# A minibinder against nucleoside 2-deoxyribosyltransferase

The binder covers a helical face of nucleoside 2-deoxyribosyltransferase, together with nearby loops and the enzyme's extended N-terminal segment. It has 94 residues and presents a four-stranded sheet to this surface. All structures and changes in binding described here come from computation, not experiment.

Target: MNKIVKINPIFKGRDFLRNDNLYFVLSPFKNPYNIIFSDHIKPTIEQIPNAICLRADNIYGNKPIIEDIWKSINEASIIIAELTERNPNVFYEVGMAHTIGKEVILITQSMDDVPFDLKHLRCIVYEYTPRGSKLLEQNLMNTIQQIK

Starting binder: GSRRVLEIYVFQFDDDDDGIRYQVYVFDLEDDGRRFYTVLILSFDIDDPDNRVGSMRQVPVVVDDDGDDFSFDVDDPRLARIIREAMAEVLASR

Predicted starting complex, target first:
């Protein structure tokens, strides 16, 4: 087993003020996930009074650094994480959120993309079709209401 | 009590025999003045051009009050070795 030790620490922890109105979305910065975010996730969540639903590229541009993601995860009241296709950045960011006890809602187009260790969490399975997207919206709102 | 991450350490371990890459994140934590660690391990097929995560494990690690020793519970000997090596490096660096 060859080991490559990368320089640590990546960053030091800081105190952040929680924003109870902030919903932060972890998803790949590519289609269809861009469109799923902009057309279905953000507008649905922002029906909630005062709610702000953001993805890192809304705040930091297309190439956020780890410290940017850490800040938003700490400030958010609820995280929504897209697991479809098992993107490593999303999985790492879910690990960050879980480490600090953040509420995470998993969404996926296939349960095959949900690791066994995460299958006990709140998970919304959806299809990217007109009907499936509407069910995603309904299930997302219902899940948030159960948390809040 | 809310958890606060003090530092994150990153390691990579390659198992050339099995073609698996492990990316390992050690979260150095504080909760109500007590210090402890969690280790996140993501595995990858080295040859997967999409770099999709194969497995994900997150394992709490308890460090004794003197900071000399640590313990954890994981059922995979390869992951146990990885966690021991990563934690040894983290504890030596502080």
């Amino acid at each position: 087993m060859n080991k490559i030790v990368k320089i640590n620490p990546i960053f030091k922890g800081r105190d952040f003020l929680r924003n109870d109105n902030l919903y932060f979305v972890l998803s790949p910065f590519k289609n269809p996930y861009n469109i799923i975010f902009s057309d279905h996730i953000k507008p649905t969540i922002e029906q909630i009074p005062n709610a702000i639903c953001l993805r890192a590229d809304n705040i930091y541009g297309n190439k956020p650094i780890i410290e940017d993601i850490w800040k938003s995860i700490n400030e958010a009241s609820i995280i929504i994480a897209e697991l479809t296709e098992r993107n490593p950045n999303v999985f790492y960011e879910v690990g960050m959120a879980h480490t600090i006890g953040k509420e995470v809602i998993l969404i996926t187009q296939s349960m095959d993309d949900v690791p066994f260790d995460l299958k006990h969490l709140r998970c919304i399975v959806y299809e990217y079709t007109p009907r499936g997207s509407k069910l995603l919206e309904q299930n997302l709102m219902n899940t948030i209401q159960q948390i809040k | 009590g809310s958890r606060r991450v003090l530092e994150i350490y990153v390691f990579q371990f390659d198992d050339d025999d099995d073609g698996i890459r492990y990316q390992v994140y050690v979260f150095d934590l504080e909760d109500d003045g007590r210090r402890f660690y969690t280790v996140l391990i993501l595995s990858f097929d080295i040859d997967d051009p999409d770099n999709r995560v194969g497995s994900m494990r997150q394992v709490p690690v308890v460090v004794d009050d003197d900071g000399d020793d640590f313990s954890f519970d994981v059922d995979d000997p390869r992951l146990a070795r990885i966690i021991r090596e990563a934690m040894a490096e983290v504890l030596a660096s502080r």

Round 1. The binder changes R to K at position 3 and R to V at position 52, both in loops. R3 rests on target I100, while R52 grazes target E85 and R86. The variant ranks about level with the start, which stays the running best. K3 keeps the I100 contact and V52 leans on R86, so neither arginine seems essential.

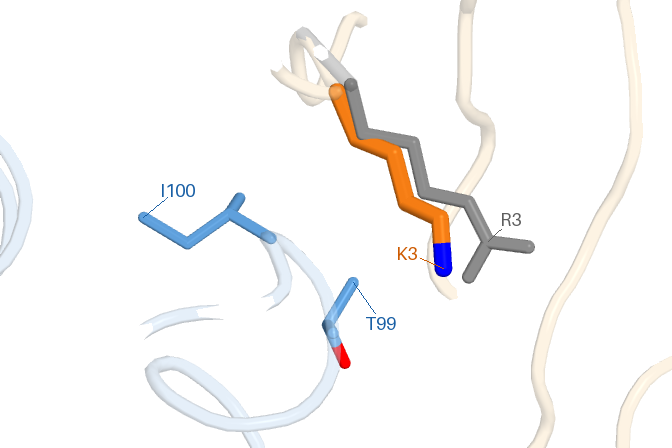
R to K at binder position 3 near target T99 and I100, with the old side chain gray, the new one orange and target residues blue. Here and below, any dashes link polar atoms that lie close in one sampled model; the text goes by what most predictions agree on, which may be fewer bonds.

Round 2. S to R at position 2 comes with L to T at position 6. S2 has no steady contact, and L6, in the first strand, makes a backbone hydrogen bond to target G13. Predicted affinity is higher, and this becomes the running best. R2 stays free, T6 only brushes target residues around P9, and binder E7 loses its salt bridge to target K12. The first strand seems to resettle, but the contacts do not explain the gain.

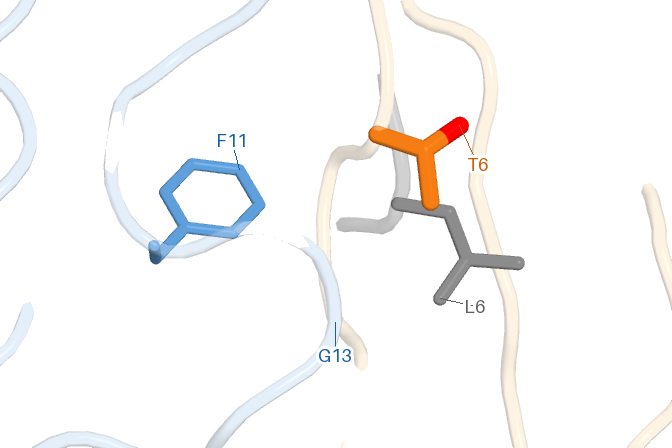
L to T at position 6, with target F11 and G13.

Round 3. Next are E to D at position 7 and L to E at position 42. E7 now forms a salt bridge with target K6, and L42, in the third strand, lies against target F91 and Y92. The design ranks far lower, with no reliable pose. Burying a carboxylate against aromatic rings is the likelier problem, though the shorter D7 may contribute.

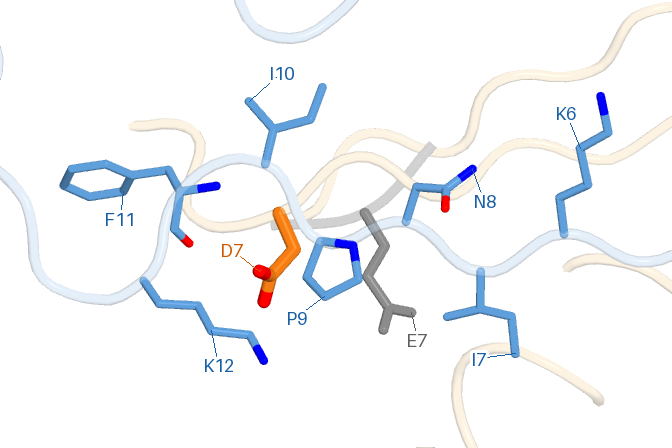
E to D at position 7, with target K6 through K12.

Round 4. The substitutions are I to T at position 8 and F to Q at position 27. I8 skims the target's N-terminal segment and I66, while F27, in the second strand, sits on target M96 and T99. The pair is predicted to destabilize the complex greatly, and the binder cannot be placed confidently. Both changes remove hydrophobic surface, and losing the well-seated ring plausibly costs more.

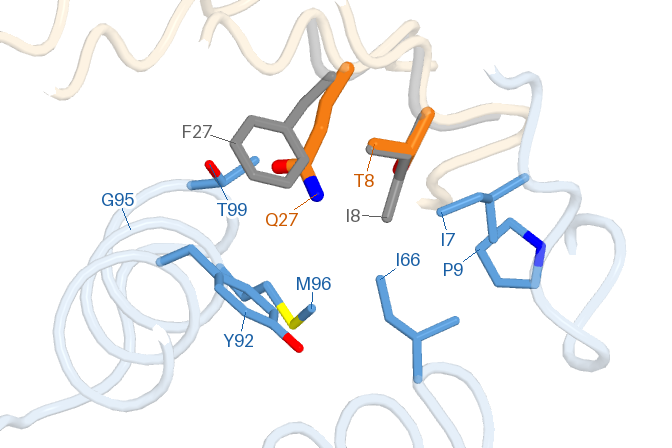
I to T at position 8 and F to Q at position 27, laid onto the earlier pose near target I7, M96 and T99.

Round 5. This round tries R to N at position 4 and Y to W at position 9. R4 lightly touches target F11, R14 and D15, and Y9 rests on target K6. Predicted affinity is essentially unchanged. N4 grazes target G13, W9 moves to target I7, and binder R3 gains a hydrogen bond to the target's T99 backbone, apparently an even trade.

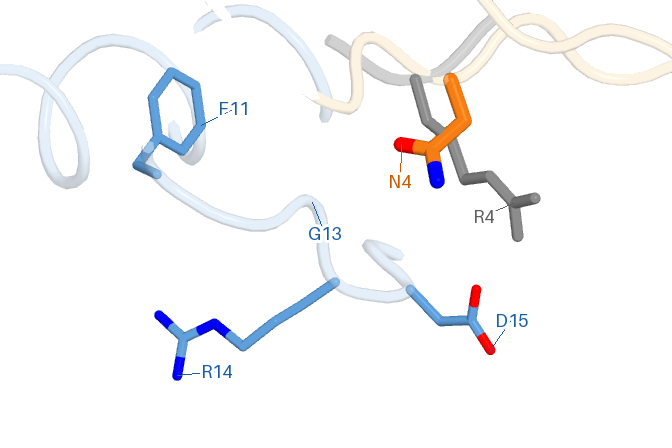
R to N at position 4, with target F11, G13, R14 and D15.

Round 6. R to K at position 4 accompanies I to W at position 8, replacing residues that only skim the target's N-terminal region. The ranking hardly moves. K4 remains peripheral, while W8 reaches target F11, I66, W70 and M96. There is evidently room for a large ring, but the extra contact brings no predicted benefit.

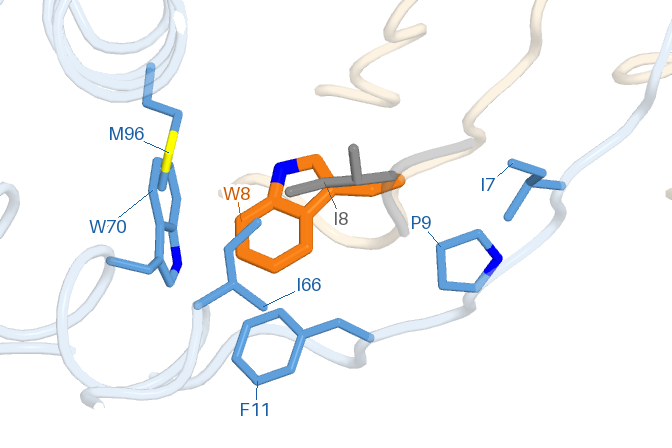
I to W at position 8, with target F11, I66, W70 and M96.

Round 7. The binder takes Y to F at position 25 and L to F at position 40. Both original residues lie against target Y92. The variant is predicted to bind much more weakly. F25 keeps that contact, F40 spreads onto target F91 and G95, and binder Q58 loses its hydrogen bond to the G95 backbone. The bulkier F40 may crowd the helix.

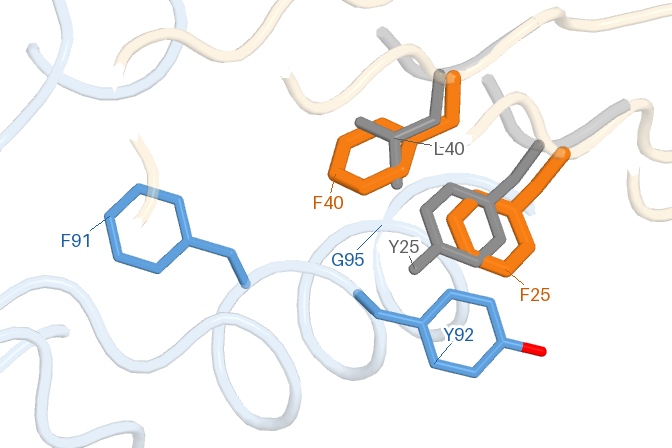
L to F at position 40 and Y to F at position 25, with target F91, Y92 and G95.

Round 8. Y to D at position 9 is paired with Q to H at position 58. Y9 contacts target K6, and Q58, in the fourth strand, hydrogen-bonds to target T99 and the G95 backbone. The combination is expected to hurt. H58 keeps both bonds and D9 forms a salt bridge with K6, but binder M56 slips off target F91. That lost packing may matter, though neither substitution is isolated.

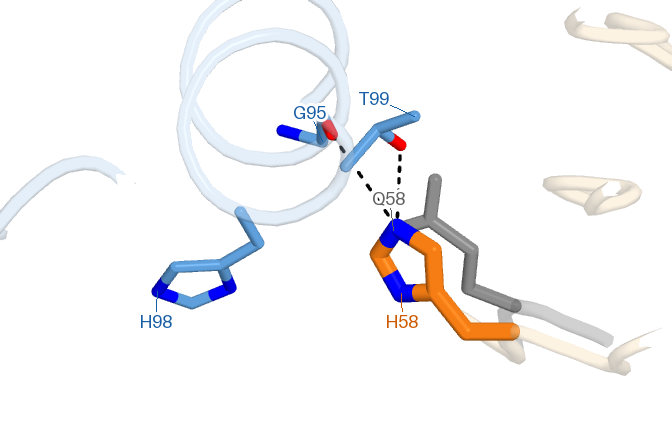
Q to H at position 58, with target G95, H98 and T99.

Round 9. Here the changes are I to M at position 8, a light contact, and F to K at position 27, which covers target M96 and T99. Predicted affinity is far lower, and no dependable pose emerges. Methionine is a mild replacement, so a charge on that largely nonpolar patch is the more likely cause.

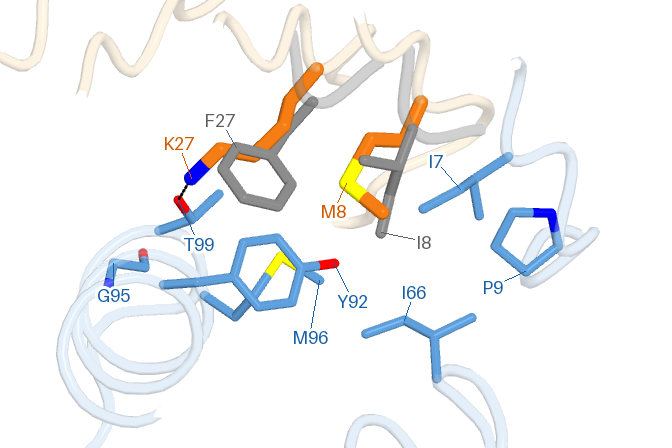
I to M at position 8 and F to K at position 27, with target I7, I66, M96 and T99.

Round 10. The substitutions are R to Y at position 2, which has no steady partner, and F to Y at position 27, over target M96 and T99. This ranks far below the running best. Y2 stays free, and Y27 keeps T99 but loses M96. The site may have no room for an added hydroxyl.

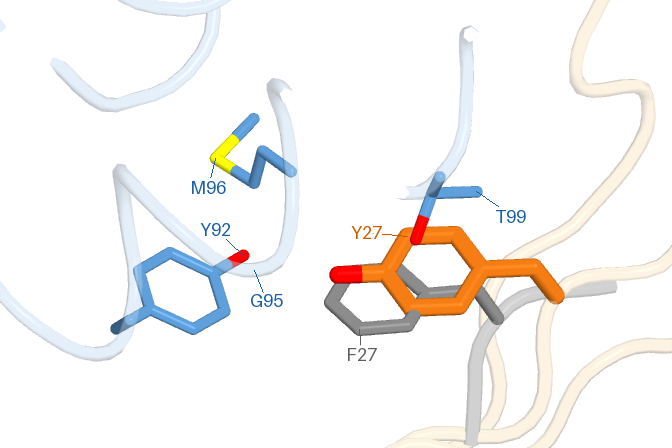
F to Y at position 27, with target Y92, G95, M96 and T99.

Round 11. V to L at position 10 and Q to V at position 12 alter first-strand residues that brush the target between M1 and I7. The pair is predicted to make little difference. The new side chains touch just as lightly, suggesting that this edge is permissive.

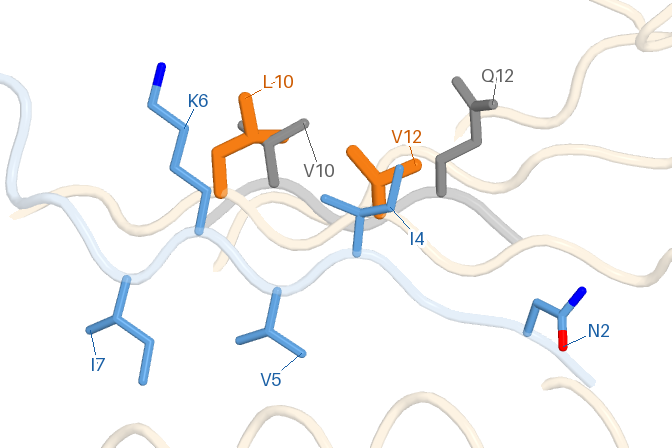
V to L at position 10 and Q to V at position 12, with target N2, I4, V5, K6 and I7.

Round 12. Y to F at position 9, beside target K6, comes with F to Q at position 27, on target M96 and T99. Binding is predicted to be much weaker. F9 only grazes target N8, and Q27 hydrogen-bonds to T99 but leaves M96. A polar bond seemingly cannot replace the ring's packing.

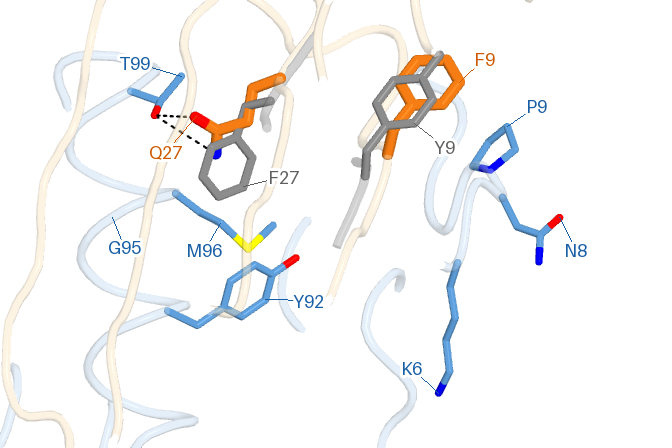
F to Q at position 27 and Y to F at position 9, with target K6, N8, M96 and T99.

Round 13. Y to F at position 25 returns, now with R to N at position 57. Y25 lies on target Y92, and R57 forms a salt bridge with target D117. The design ranks about the same. F25 holds its contact while N57 gives up the bridge, so both hydroxyl and bridge look dispensable. This points to F40 as the trouble in round 7.

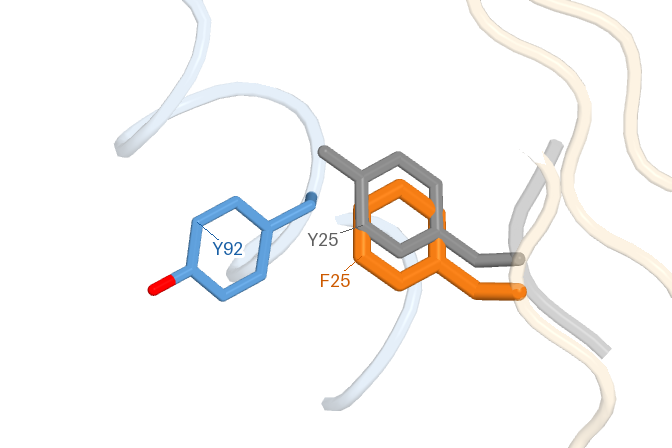
Y to F at position 25, with target Y92.

Round 14. The binder changes L to Q at position 40, against target Y92, and S to D at position 55, barely reaching target R86. These are expected to hurt badly, and the pose becomes uncertain. A polar amide probably suits the aromatic patch poorly, although D55 could also disturb the fourth strand.

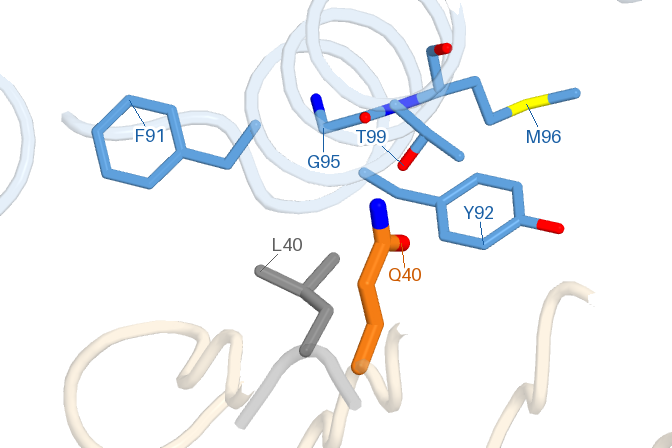
L to Q at position 40, with target F91, Y92, G95, M96 and T99.

Round 15. F to L at position 13 joins F to L at position 27. F13 grazes target N2, and F27 covers target M96 and T99. Predicted affinity is lower. L13 picks up target M1 and I4, but L27 reaches only T99. The drop is smaller than with the other position 27 variants, perhaps because leucine stays nonpolar or the first strand's new contacts compensate.

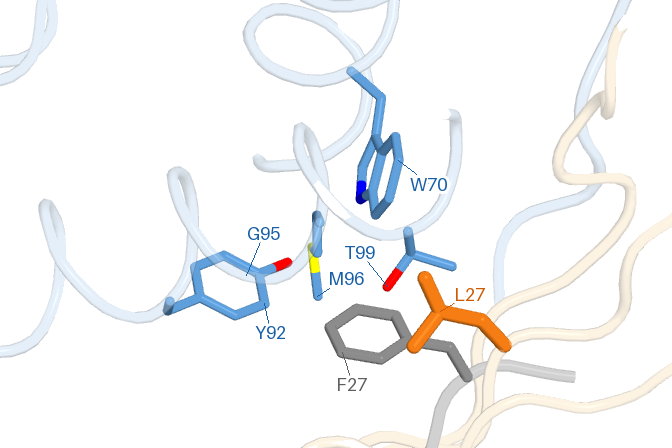
F to L at position 27, with target Y92, G95, M96 and T99.

Round 16. I to Q at position 8 is combined with R to E at position 81. I8 skims the target's N-terminal segment, while R81, in the binder's helix, has no steady contact. The pair is predicted to stabilize the complex and becomes the running best. Q8 lies against target Y92 and hydrogen-bonds to it, although binder G54 loses its bond to target R86. The new Y92 link is the plausible gain, but an indirect effect of the noncontacting E81 remains possible.

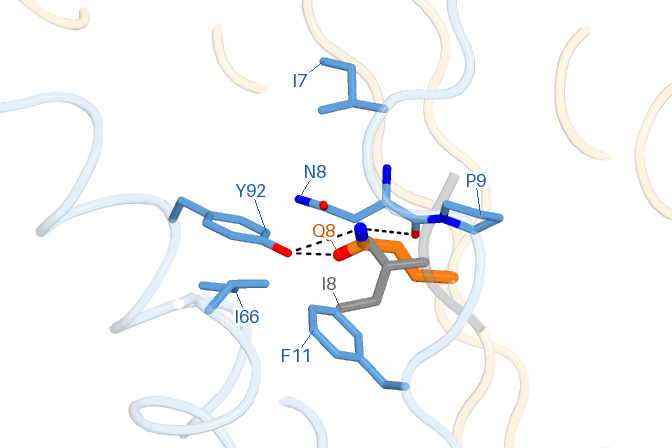
I to Q at position 8, with target I7, P9, F11, I66 and Y92.

Round 17. The substitutions are E to Y at position 7 and N to L at position 51, whose original residues now just brush target F11 and P88, respectively. The variant ranks lower. The replacements touch the same residues just as faintly, so the contacts offer no clear explanation.

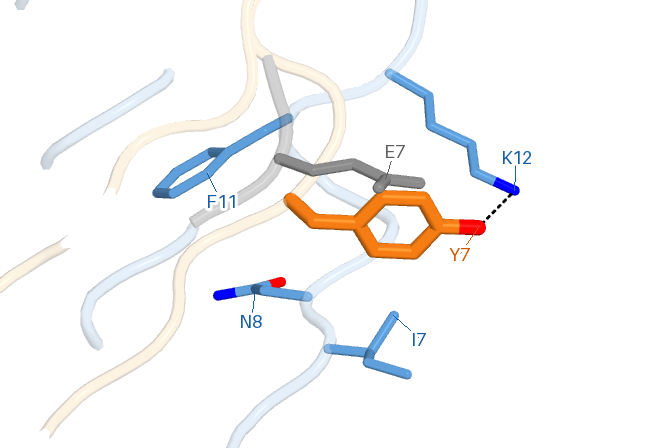
E to Y at position 7, with target I7, N8, F11 and K12.

The best design overall comes from round 16 and ranks far above the start, with a confidently predicted interface. It carries S to R at position 2, L to T at position 6, I to Q at position 8 and R to E at position 81.

Final binder: GRRRVTEQYVFQFDDDDDGIRYQVYVFDLEDDGRRFYTVLILSFDIDDPDNRVGSMRQVPVVVDDDGDDFSFDVDDPRLAEIIREAMAEVLASR

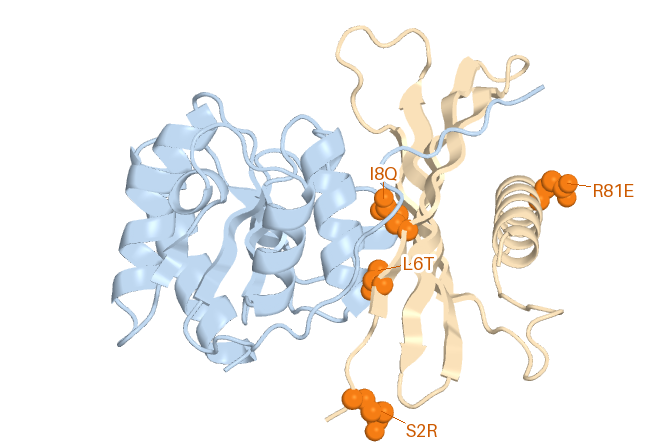
The final complex, with the target pale blue, the binder pale orange and side chains that differ from the start as orange spheres.

The predictions favor a close, nonpolar fit along the target helix from P88 to T99. They prefer phenylalanine at binder position 27, over target M96 and T99, leucines at 40 and 42, and an aromatic ring at 25, the last three against target Y92. Binder V53 and M56 cover target F91, though neither is varied here. Around this core, the favored polar residues are glutamine at 8, bonding to target Y92, and glutamine at 58, bonding to target G95 and T99.

Binder positions 3, 4, 10, 12, 52 and 57 appear tolerant. With the caution that every substitution is tested in a pair, the predictions argue against replacing F27, adding bulk at 40, or putting polar or charged side chains at 40 or 42.